# Antibody Fv variants against a gammaproteobacterial Trp repressor

Target, Trp repressor: MKRRSLEPLQPRAQAEEGLCRALLAMRDVGEMRAFLRDLCTPAEVEALVDRWSVVPHLLAGTPYREIHDLTAVSITTVGRVARYLNQGNGGYLAAAARAQQSRKPRRAADASIEPGLSCRAADAKAKPDKPRRAAQVRA

Starting Fv: VH: QVQLVQSGAEVKKPGASVKVSCKASGYTFIFAGIHWVRQAPGQGLEWMGWIHPFYDKTNYAQKVQGRVTMTADTSTSTAYMDLRSLRSDDTAVYYCARSQQLLGIQVWGQGTTVTVSS VL: DIVMTQTPLSLSVTPGQPASISCKSSQSLLDFDGKNKLYWYLQKPGQPPQLLIYEASNRFSGVPDRFSGSGSGTDFTLKISRVEAEDVGIYYCMQYLQYPLTFGQGTKVEIK

Co-folded model of the target and the binder:
């Protein structure tokens, strides 16, 4: 973490809320991708993608050794994501549940979601990502 | 309540194929893996393979590699196991089972008896 | 492949008496998260297997406290402190550390 020579104008909690509201303002994947690419370095985007790619594997109960082999994500990162999925702030679970809901095409007459007893799917139909980060980082 | 309901018993001749279905309910289908485990009469449990509907990924046990195809239809929340070139030693009860984080395999279907005889 | 070896293969137990089942793996089941990926199942007559113990020592929801699991690494034990008639069936250990998933041979528990 970089040492600051100046104090920020806002408390950290207010600054964090401002970023969250900006993220919520994005209307689709295209806008969100553009925002993340402006906000983050390529390495930072790669790290976020790695962490998220592990979540569907963990929900499915995939053995940790297989997750590492399938995603090329470090064992340390897999373990950290697993801890936060189970004992964290609930953000991964909320995202997984709502990503499935966001996947559904909107219908004029019906928006009901079939109930589930556990975590819901992410909305991506893409395969869980590459065993290595090569395809993403070149972006 | 999580449930896995399998298709009914099958009687097949050697050389034929069988396709067993496993309809899931009570959870988000595309985030869970489905395992297939069989049990020959009087024998123990044998893992045949796994599919995850979200990843479009499979892993098959070596003994059935080349003869088995596992698929999933996310629109019907149904997994399938297709076993080809059946032999008499494929006679077994075939179970589908769902894996969940931390708990491993914890929900099993009722089983489908497949009998291979002349 | 990880080989799972159960002993004994058969037990005949007087009701109310304890039972103990051993499961040994050909390699350590301790994962990098500090958990042993060892699971115990009971298959009652005519039923699919049901989960009893996950990660070596944790009872699954609804499993009576007379069932307990212990062990680490390669050596694991399932104990039933007081066997009841409803405990009759075949007990399996399973490793969930890596594919292929593998089971022990099973231990048949009967009431004498």
């Amino acid at each position: 973490m970089k040492r600051r020579s100046l104090e920020p104008l806002q408390p950290r909690a207010q600054a964090e809320e401002g970023l969250c509201r900006a993220l919520l303002a994005m209307r689709d994947v295209g806008e969100m991708r553009a925002f993340l690419r402006d906000l983050c370095t390529p390495a930072e985007v790669e790290a976020l993608v790695d962490r998220w790619s592990v979540v569907p594997h963990l929900l499915a109960g995939t053995p940790y050794r297989e997750i590492h082999d399938l995603t090329a994500v470090s064992i340390t990162t897999v373990g950290r994501v697993a801890r936060y999925l189970n004992q964290g702030n609930g953000g991964y679970l909320a995202a997984a549940a709502r990503a499935q809901q966001s996947r559904k095409p909107r219908r004029a007459a019906d928006a009901s979601i079939e109930p589930g007893l556990s975590c819901r799917a992410a909305d991506a139909k893409a395969k869980p990502d590459k065993p290595r980060r090569a395809a993403q980082v070149r972006a | 309540q999580v449930q896995l309901v399998q298709s009914g018993a099958e009687v097949k001749k050697p050389g034929a194929s069988v396709k067993v279905s496993c309809k899931a309910s009570g959870y988000t289908f595309i985030f869970a893996g489905i395992h297939w485990v069989r049990q020959a009469p009087g024998q123990g449990l044998e893992w045949m393979g796994w599919i995850h509907p979200f990843y479009d990924k499979t892993n098959y046990a070596q003994k059935v590699q080349g003869r088995v195809t596992m698929t999933a239809d996310t629109s019907t929340s149904t997994a399938y196991m297709d076993l080809r070139s059946l032999r008499s030693d494929d006679t077994a009860v075939y179970y589908c089972a769902r894996s969940q984080q931390l708990l491993g395999i914890q929900v099993w279907g009722q089983g489908t008896t497949v009998t291979v005889s002349s | 492949d990880i080989v799972m070896t159960q002993t004994p293969l058969s037990l005949s137990v007087t009701p109310g008496q304890p039972a103990s089942i051993s499961c040994k793996s050909s390699q350590s089941l301790l994962d990098f998260d500090g958990k042993n990926k060892l699971y115990w199942y009971l298959q009652k007559p005519g039923q699919p297997p049901q989960l009893l113990i996950y990660e070596a020592s944790n009872r699954f929801s609804g499993v009576p406290d007379r069932f307990s699991g212990s062990g680490s690494g390669t050596d694991f034990t399932l104990k039933i402190s007081r066997v009841e008639a409803e405990d009759v069936g075949i007990y399996y250990c399973m490793q969930y550390l890596q594919y292929p998933l593998t089971f022990g041979q099973g231990t048949k528990v009967e009431i004498k």

The site centred on target residues Pro56 to Glu66, where a helix led through a short loop into another helix. VH covered the first helix, hydrogen-bonded to the backbone of Ala60, and reached Asn86, Ala96 and Gln100. VL met the stretch from Gly61 to Glu66 and a patch around Ile75.

Binder residues are marked VH or VL, and unmarked residues belong to the target. Numbering is sequential along each chain. All structures and binding effects were model predictions, and experiments might show otherwise. Each mutant was made from, and compared with, the incumbent, the best design up to that point.

## Valine in place of VH Gly26

Valine in place of VH Gly26 was predicted to be harmless, and the starting design remained the incumbent. Although the pose shifted, neither residue kept a steady contact with the target, which probably explained the tolerance.

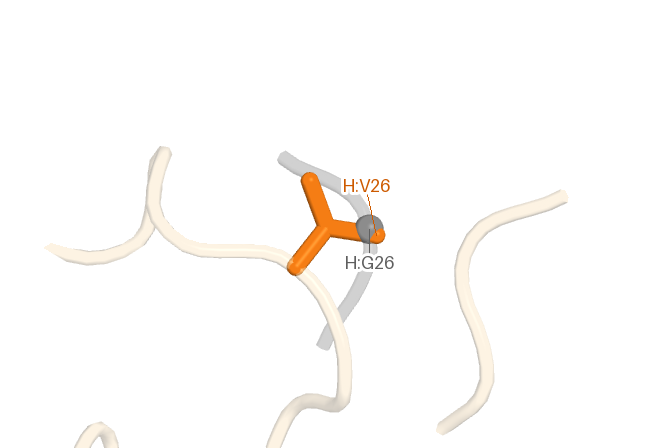
Valine in place of VH Gly26, with no target residue near enough to draw; close-ups show old side chains in gray, new ones in orange and target residues in blue. Here and below, any dashes link polar atoms that lie close in one sampled model; the description keeps to bonds found in a majority of the models.

## Leucine in place of VH Phe31

Leucine in place of VH Phe31 gave a predicted gain and was carried forward. Phenylalanine had rested against Pro56, Leu59 and Ala96. Leucine sat against Ala96 and Ala97 and kept the backbone hydrogen bond with Ala60. As the pose moved, VH Phe54 reached Ala99 and VH Thr28 left target Gln100. The smaller aliphatic side chain may have fitted the shallow alanine surface more easily.

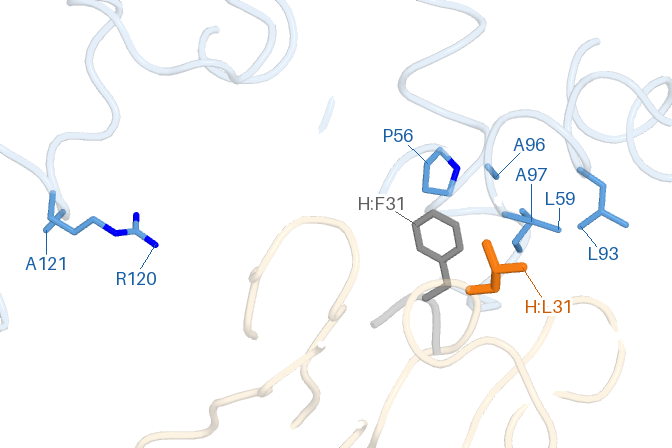
Leucine in place of VH Phe31, with target Pro56, Leu59, Ala96 and Ala97.

## Valine at VH 55, glycine at VL 31, methionine at VL 32

Valine in place of VH Tyr55, glycine in place of VL Asp31 and methionine in place of VL Phe32 brought a large predicted loss. The mutant could not be placed reliably, so its contacts were unknown. In the incumbent, the tyrosine covered Pro56 and His57 and hydrogen-bonded to the Ser53 backbone, the phenylalanine lay against Tyr64 and Ile75, and the aspartate grazed Tyr64. Removing aromatic contacts from both chains was a plausible cause, though no replacement was isolated.

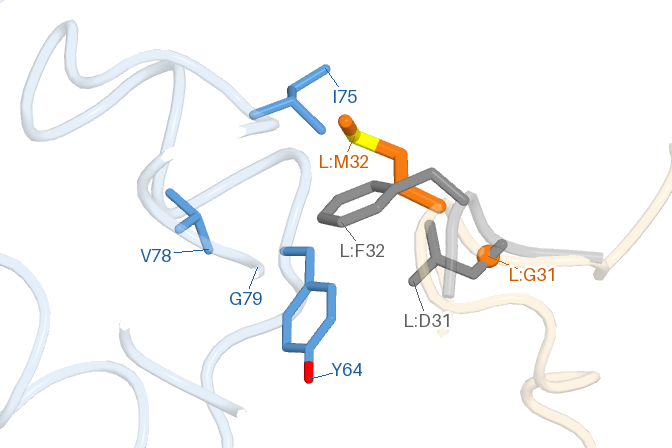
Methionine at VL 32 and glycine at VL 31, overlaid on the earlier pose, with target Tyr64, Ile75, Val78 and Gly79.

## Threonine at VH 100, lysine at VH 103, phenylalanine at VL 99

With threonine in place of VH Gln100, lysine in place of VH Leu103 and phenylalanine in place of VL Tyr99, the mutant was a poorer predicted binder. The VH positions had little or no target contact before or after. VL Phe99 stayed against Pro63 and Glu66 but lost its backbone's hydrogen bond to Glu66. Elsewhere, hydrogen bonds to Ser53 and Leu59 disappeared while others formed to Ala60 and Tyr64. This mixed exchange offered no clear explanation.

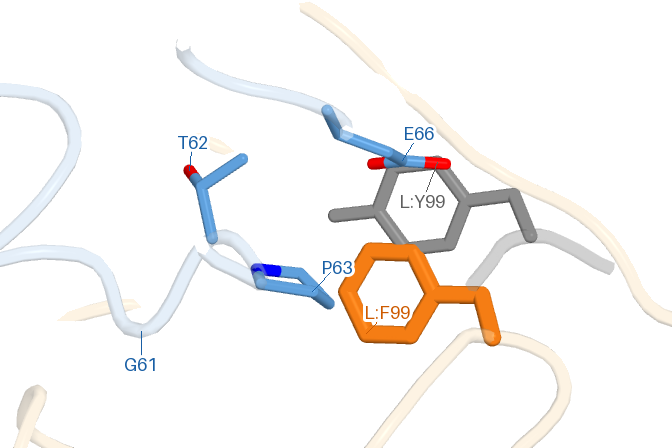
Phenylalanine in place of VL Tyr99, with target Gly61, Thr62, Pro63 and Glu66.

## Asparagine at VH 52, phenylalanine at VH 101

Asparagine in place of VH His52 and phenylalanine in place of VH Gln101 produced a large predicted gain, and this mutant became the incumbent. In CDR-H3, glutamine had touched Leu58 and hydrogen-bonded to Asn86. Phenylalanine gave up that bond but nestled among Leu58, Leu59, Ala82, Leu85 and Asn86, preserving the backbone bond with Leu59.

The asparagine kept histidine's contact with Ala60 and its bond to the Pro56 backbone, but let go of His57. Burying a ring in a mostly nonpolar pocket seemed a likely benefit, although the paired replacements and a shifted pose left the credit shared.

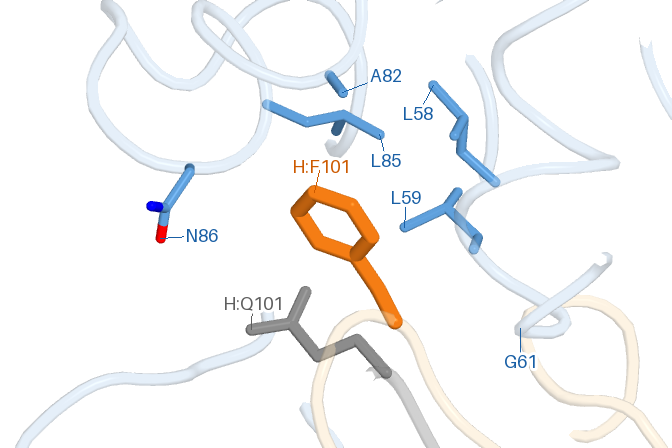
Phenylalanine in place of VH Gln101, with target Leu58, Leu59, Ala82, Leu85 and Asn86.

## Glutamate at VL 32, serine at VL 96

Glutamate in place of VL Phe32, together with serine in place of VL Tyr96, was predicted to be harmful. Glutamate still met Ile75, but put a charge beside a hydrophobic side chain. Serine only brushed Gly61 and Pro63, whereas tyrosine had covered both and hydrogen-bonded to the Gly61 backbone. Either change could have mattered, as could the contacts with Ala60 that VH Gly33 and VH Trp50 lost.

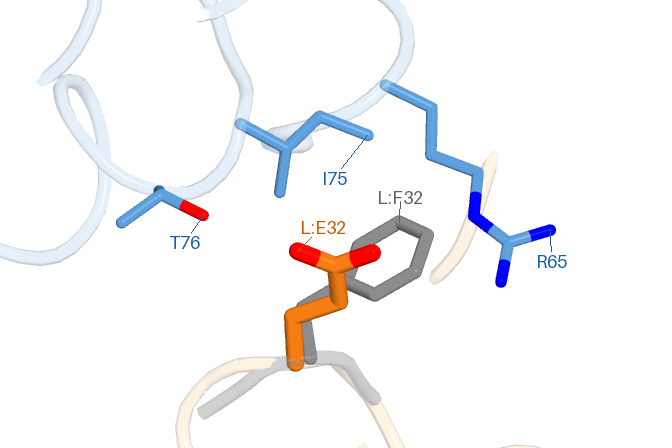
Glutamate in place of VL Phe32, with target Arg65, Ile75 and Thr76.

## Arginine in place of VH Gln100

Arginine in place of VH Gln100 left predicted binding essentially unchanged and was not kept. Glutamine had hydrogen-bonded to Asp129, outside the main site, while arginine merely skimmed Leu59, Ala60 and Gly61. The Asp129 contact therefore appeared dispensable.

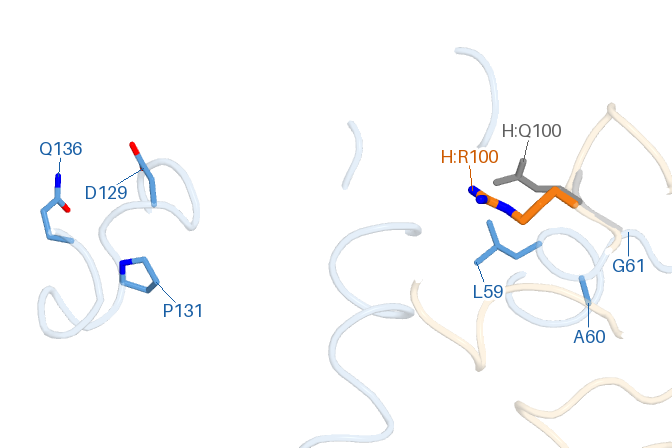
Arginine in place of VH Gln100, with target Leu59, Ala60, Gly61 and Asp129.

## Valine in place of VH Phe101

Valine in place of VH Phe101 led to a predicted loss. Valine reached only Leu58, and the backbone bond with Leu59 was gone. New VL contacts with Arg65 and Glu66 evidently did not compensate. This single replacement suggested that hydrophobicity was insufficient without the length to reach Ala82 and Leu85.

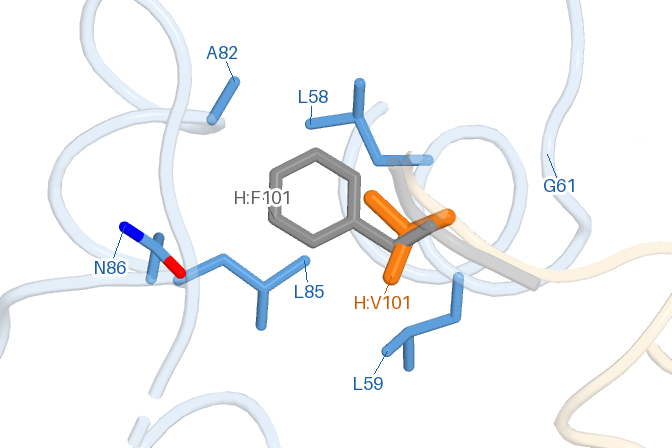
Valine in place of VH Phe101, with target Leu58, Leu59, Ala82, Leu85 and Asn86.

## Tryptophan at VH 26 and VH 101

Tryptophan in place of both VH Gly26 and VH Phe101 made a poorer predicted binder. VH 26 still had no lasting contact. VH Trp101 retained Leu58, Leu59 and Ala82 and added Tyr64, but lost Leu85 and Asn86, while VH Asn52 came away from Ala60. The larger ring may have sat less well in the pocket, though an effect of VH Trp26 could not be excluded.

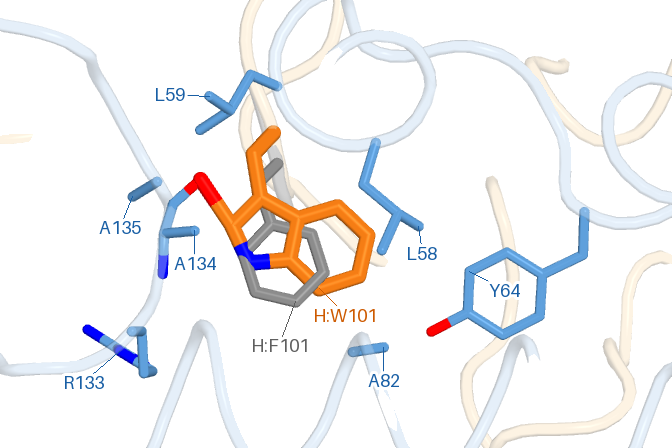
Tryptophan in place of VH Phe101, with target Leu58, Leu59, Tyr64 and Ala82.

## Tryptophan at VH 54, aspartate at VH 106, phenylalanine at VL 99

Tryptophan in place of VH Phe54, aspartate in place of VH Gln106 and phenylalanine in place of VL Tyr99 yielded a better predicted binder, and all three were carried forward. In CDR-H2, the tryptophan kept Pro56 and Ala96 and exchanged Ala99 for target Trp52. VH 106 stayed off the interface, and VL 99 still lay against Pro63 and Glu66.

In the shifted pose, VH Trp50 hydrogen-bonded to the Ala60 backbone, and VH Phe101 lost its packing against Leu59 while keeping the backbone bond. The broader aromatic surface at VH 54 may have helped, but it was not tested alone.

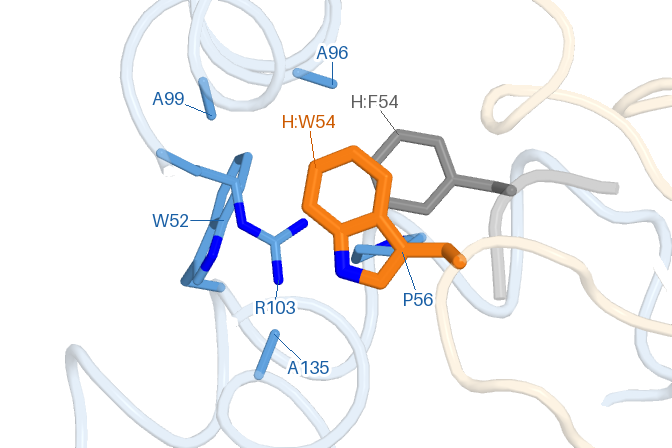
Tryptophan in place of VH Phe54, with target Trp52, Pro56, Ala96 and Ala99.

## Leucine at VH 33, arginine at VH 101, methionine at VL 99

Leucine in place of VH Gly33, arginine in place of VH Phe101 and methionine in place of VL Phe99 were together predicted to be very harmful. Leucine pressed against Ala60 where glycine had made a backbone hydrogen bond, and VH Trp50 lost its own bond there. Arginine hydrogen-bonded to Asn86 but brought a charge among Leu58, Leu59 and Leu85. Methionine held Pro63 and lost Glu66. Crowding at Ala60 and partial burial of a charge were both possible causes.

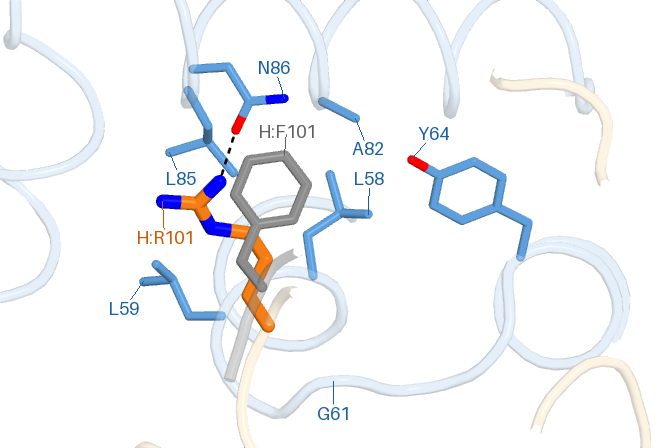
Arginine in place of VH Phe101, with target Leu58, Leu59, Leu85 and Asn86.

## Isoleucine at VH 101, tryptophan at VL 96

Isoleucine in place of VH Phe101 and tryptophan in place of VL Tyr96 resulted in a predicted loss. Isoleucine reached Leu58, Ala82 and Leu85, but lacked the Asn86 contact and the Leu59 backbone bond. Valine had lost that bond too, hinting that beta-branched residues suited this position poorly. The tryptophan kept the bond to Gly61 but left Pro63, so it may also have contributed.

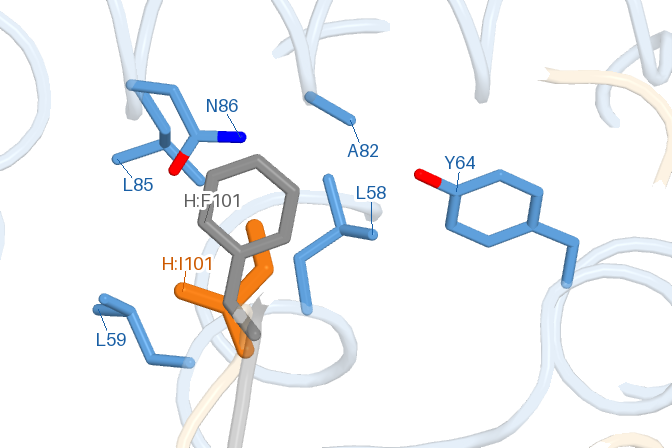
Isoleucine in place of VH Phe101, with target Leu58, Leu59, Ala82, Leu85 and Asn86.

## Leucine at VH 33, tyrosine at VH 54, threonine at VH 102

With leucine in place of VH Gly33, tyrosine in place of VH Trp54 and threonine in place of VH Leu102, the mutant was a far poorer predicted binder. The hydrogen bonds from VH 33 and VH Trp50 to Ala60 vanished again, although VH Leu31 gained one. Tyrosine touched Pro56 without reaching target Trp52 or Ala96, and threonine scarcely met Asn86, where leucine had rested. Both mutants bearing VH Leu33 fared badly, which cast suspicion on it without isolating it.

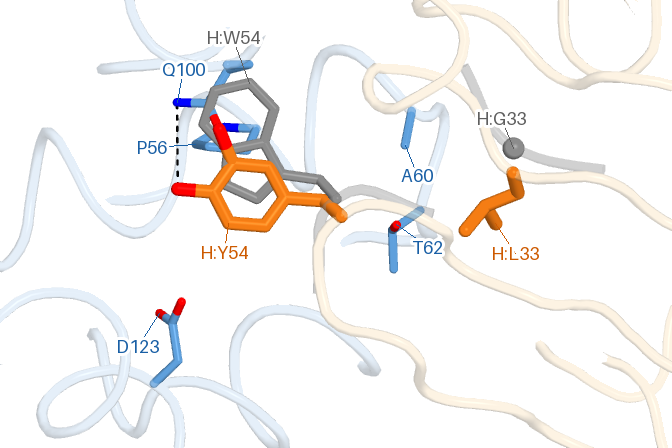
Tyrosine at VH 54 and leucine at VH 33, with the old binder overlaid on the new pose, beside target Pro56, Ala60 and Thr62.

## Phenylalanine at VH 31, valine at VH 32, serine at VH 50

Phenylalanine in place of VH Leu31, valine in place of VH Ala32 and serine in place of VH Trp50 caused a large predicted loss. Serine made no stable contact, whereas tryptophan had bonded to the Ala60 backbone and leaned on Thr62. VH 32 remained marginal. Phenylalanine spread across Leu59, Ala96, Ala97 and target Gln100, yet it had already compared unfavorably with leucine. Its return and the removal of the tryptophan may both have hurt.

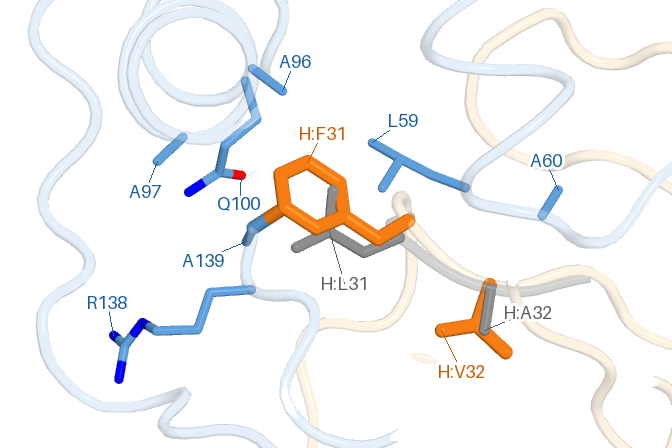
Phenylalanine at VH 31 and valine at VH 32, with the old binder overlaid on the new pose, beside target Leu59, Ala60, Ala96, Ala97 and Gln100.

## The final design and what the predictions favored

The best design was a far better predicted binder than the start, with a confidently modelled interface. It carried VH Leu31, VH Asn52, VH Trp54, VH Phe101, VH Asp106 and VL Phe99.

Final Fv: VH: QVQLVQSGAEVKKPGASVKVSCKASGYTFILAGIHWVRQAPGQGLEWMGWINPWYDKTNYAQKVQGRVTMTADTSTSTAYMDLRSLRSDDTAVYYCARSQFLLGIDVWGQGTTVTVSS VL: DIVMTQTPLSLSVTPGQPASISCKSSQSLLDFDGKNKLYWYLQKPGQPPQLLIYEASNRFSGVPDRFSGSGSGTDFTLKISRVEAEDVGIYYCMQYLQFPLTFGQGTKVEIK

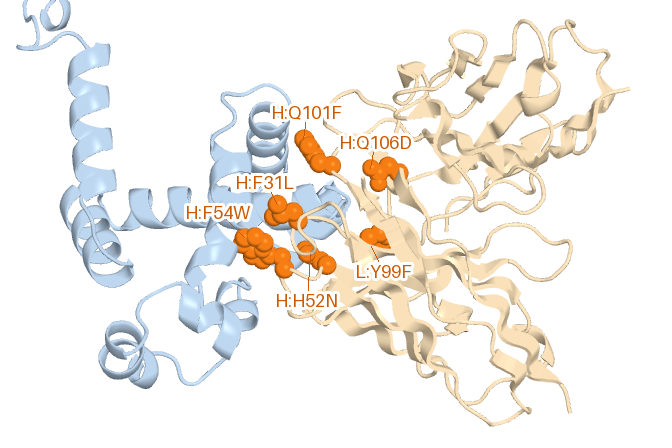
The final complex, with the target in pale blue, the binder in pale orange and side chains that differ from the start as orange spheres.

The predictions most directly favored phenylalanine at VH 101, in the pocket lined by Leu58, Ala82 and Leu85, and leucine at VH 31, against Ala96 and Ala97. Evidence from combined replacements supported a close approach to Ala60, with glycine at VH 33 and tryptophan at VH 50 bonding to its backbone and a compact asparagine at VH 52 alongside. It also supported aromatic rings around that centre: VH Trp54 and VH Tyr55 over Pro56, VL Phe32 against Ile75, and VL Tyr96 and VL Phe99 beside Pro63.

The predictions disfavored mutants with beta-branched, oversized or charged residues at VH 101, bulk at VH 33, or small or charged residues in place of the interface aromatics. Valine at VH 26 and arginine at VH 100 were tolerated but offered no predicted gain.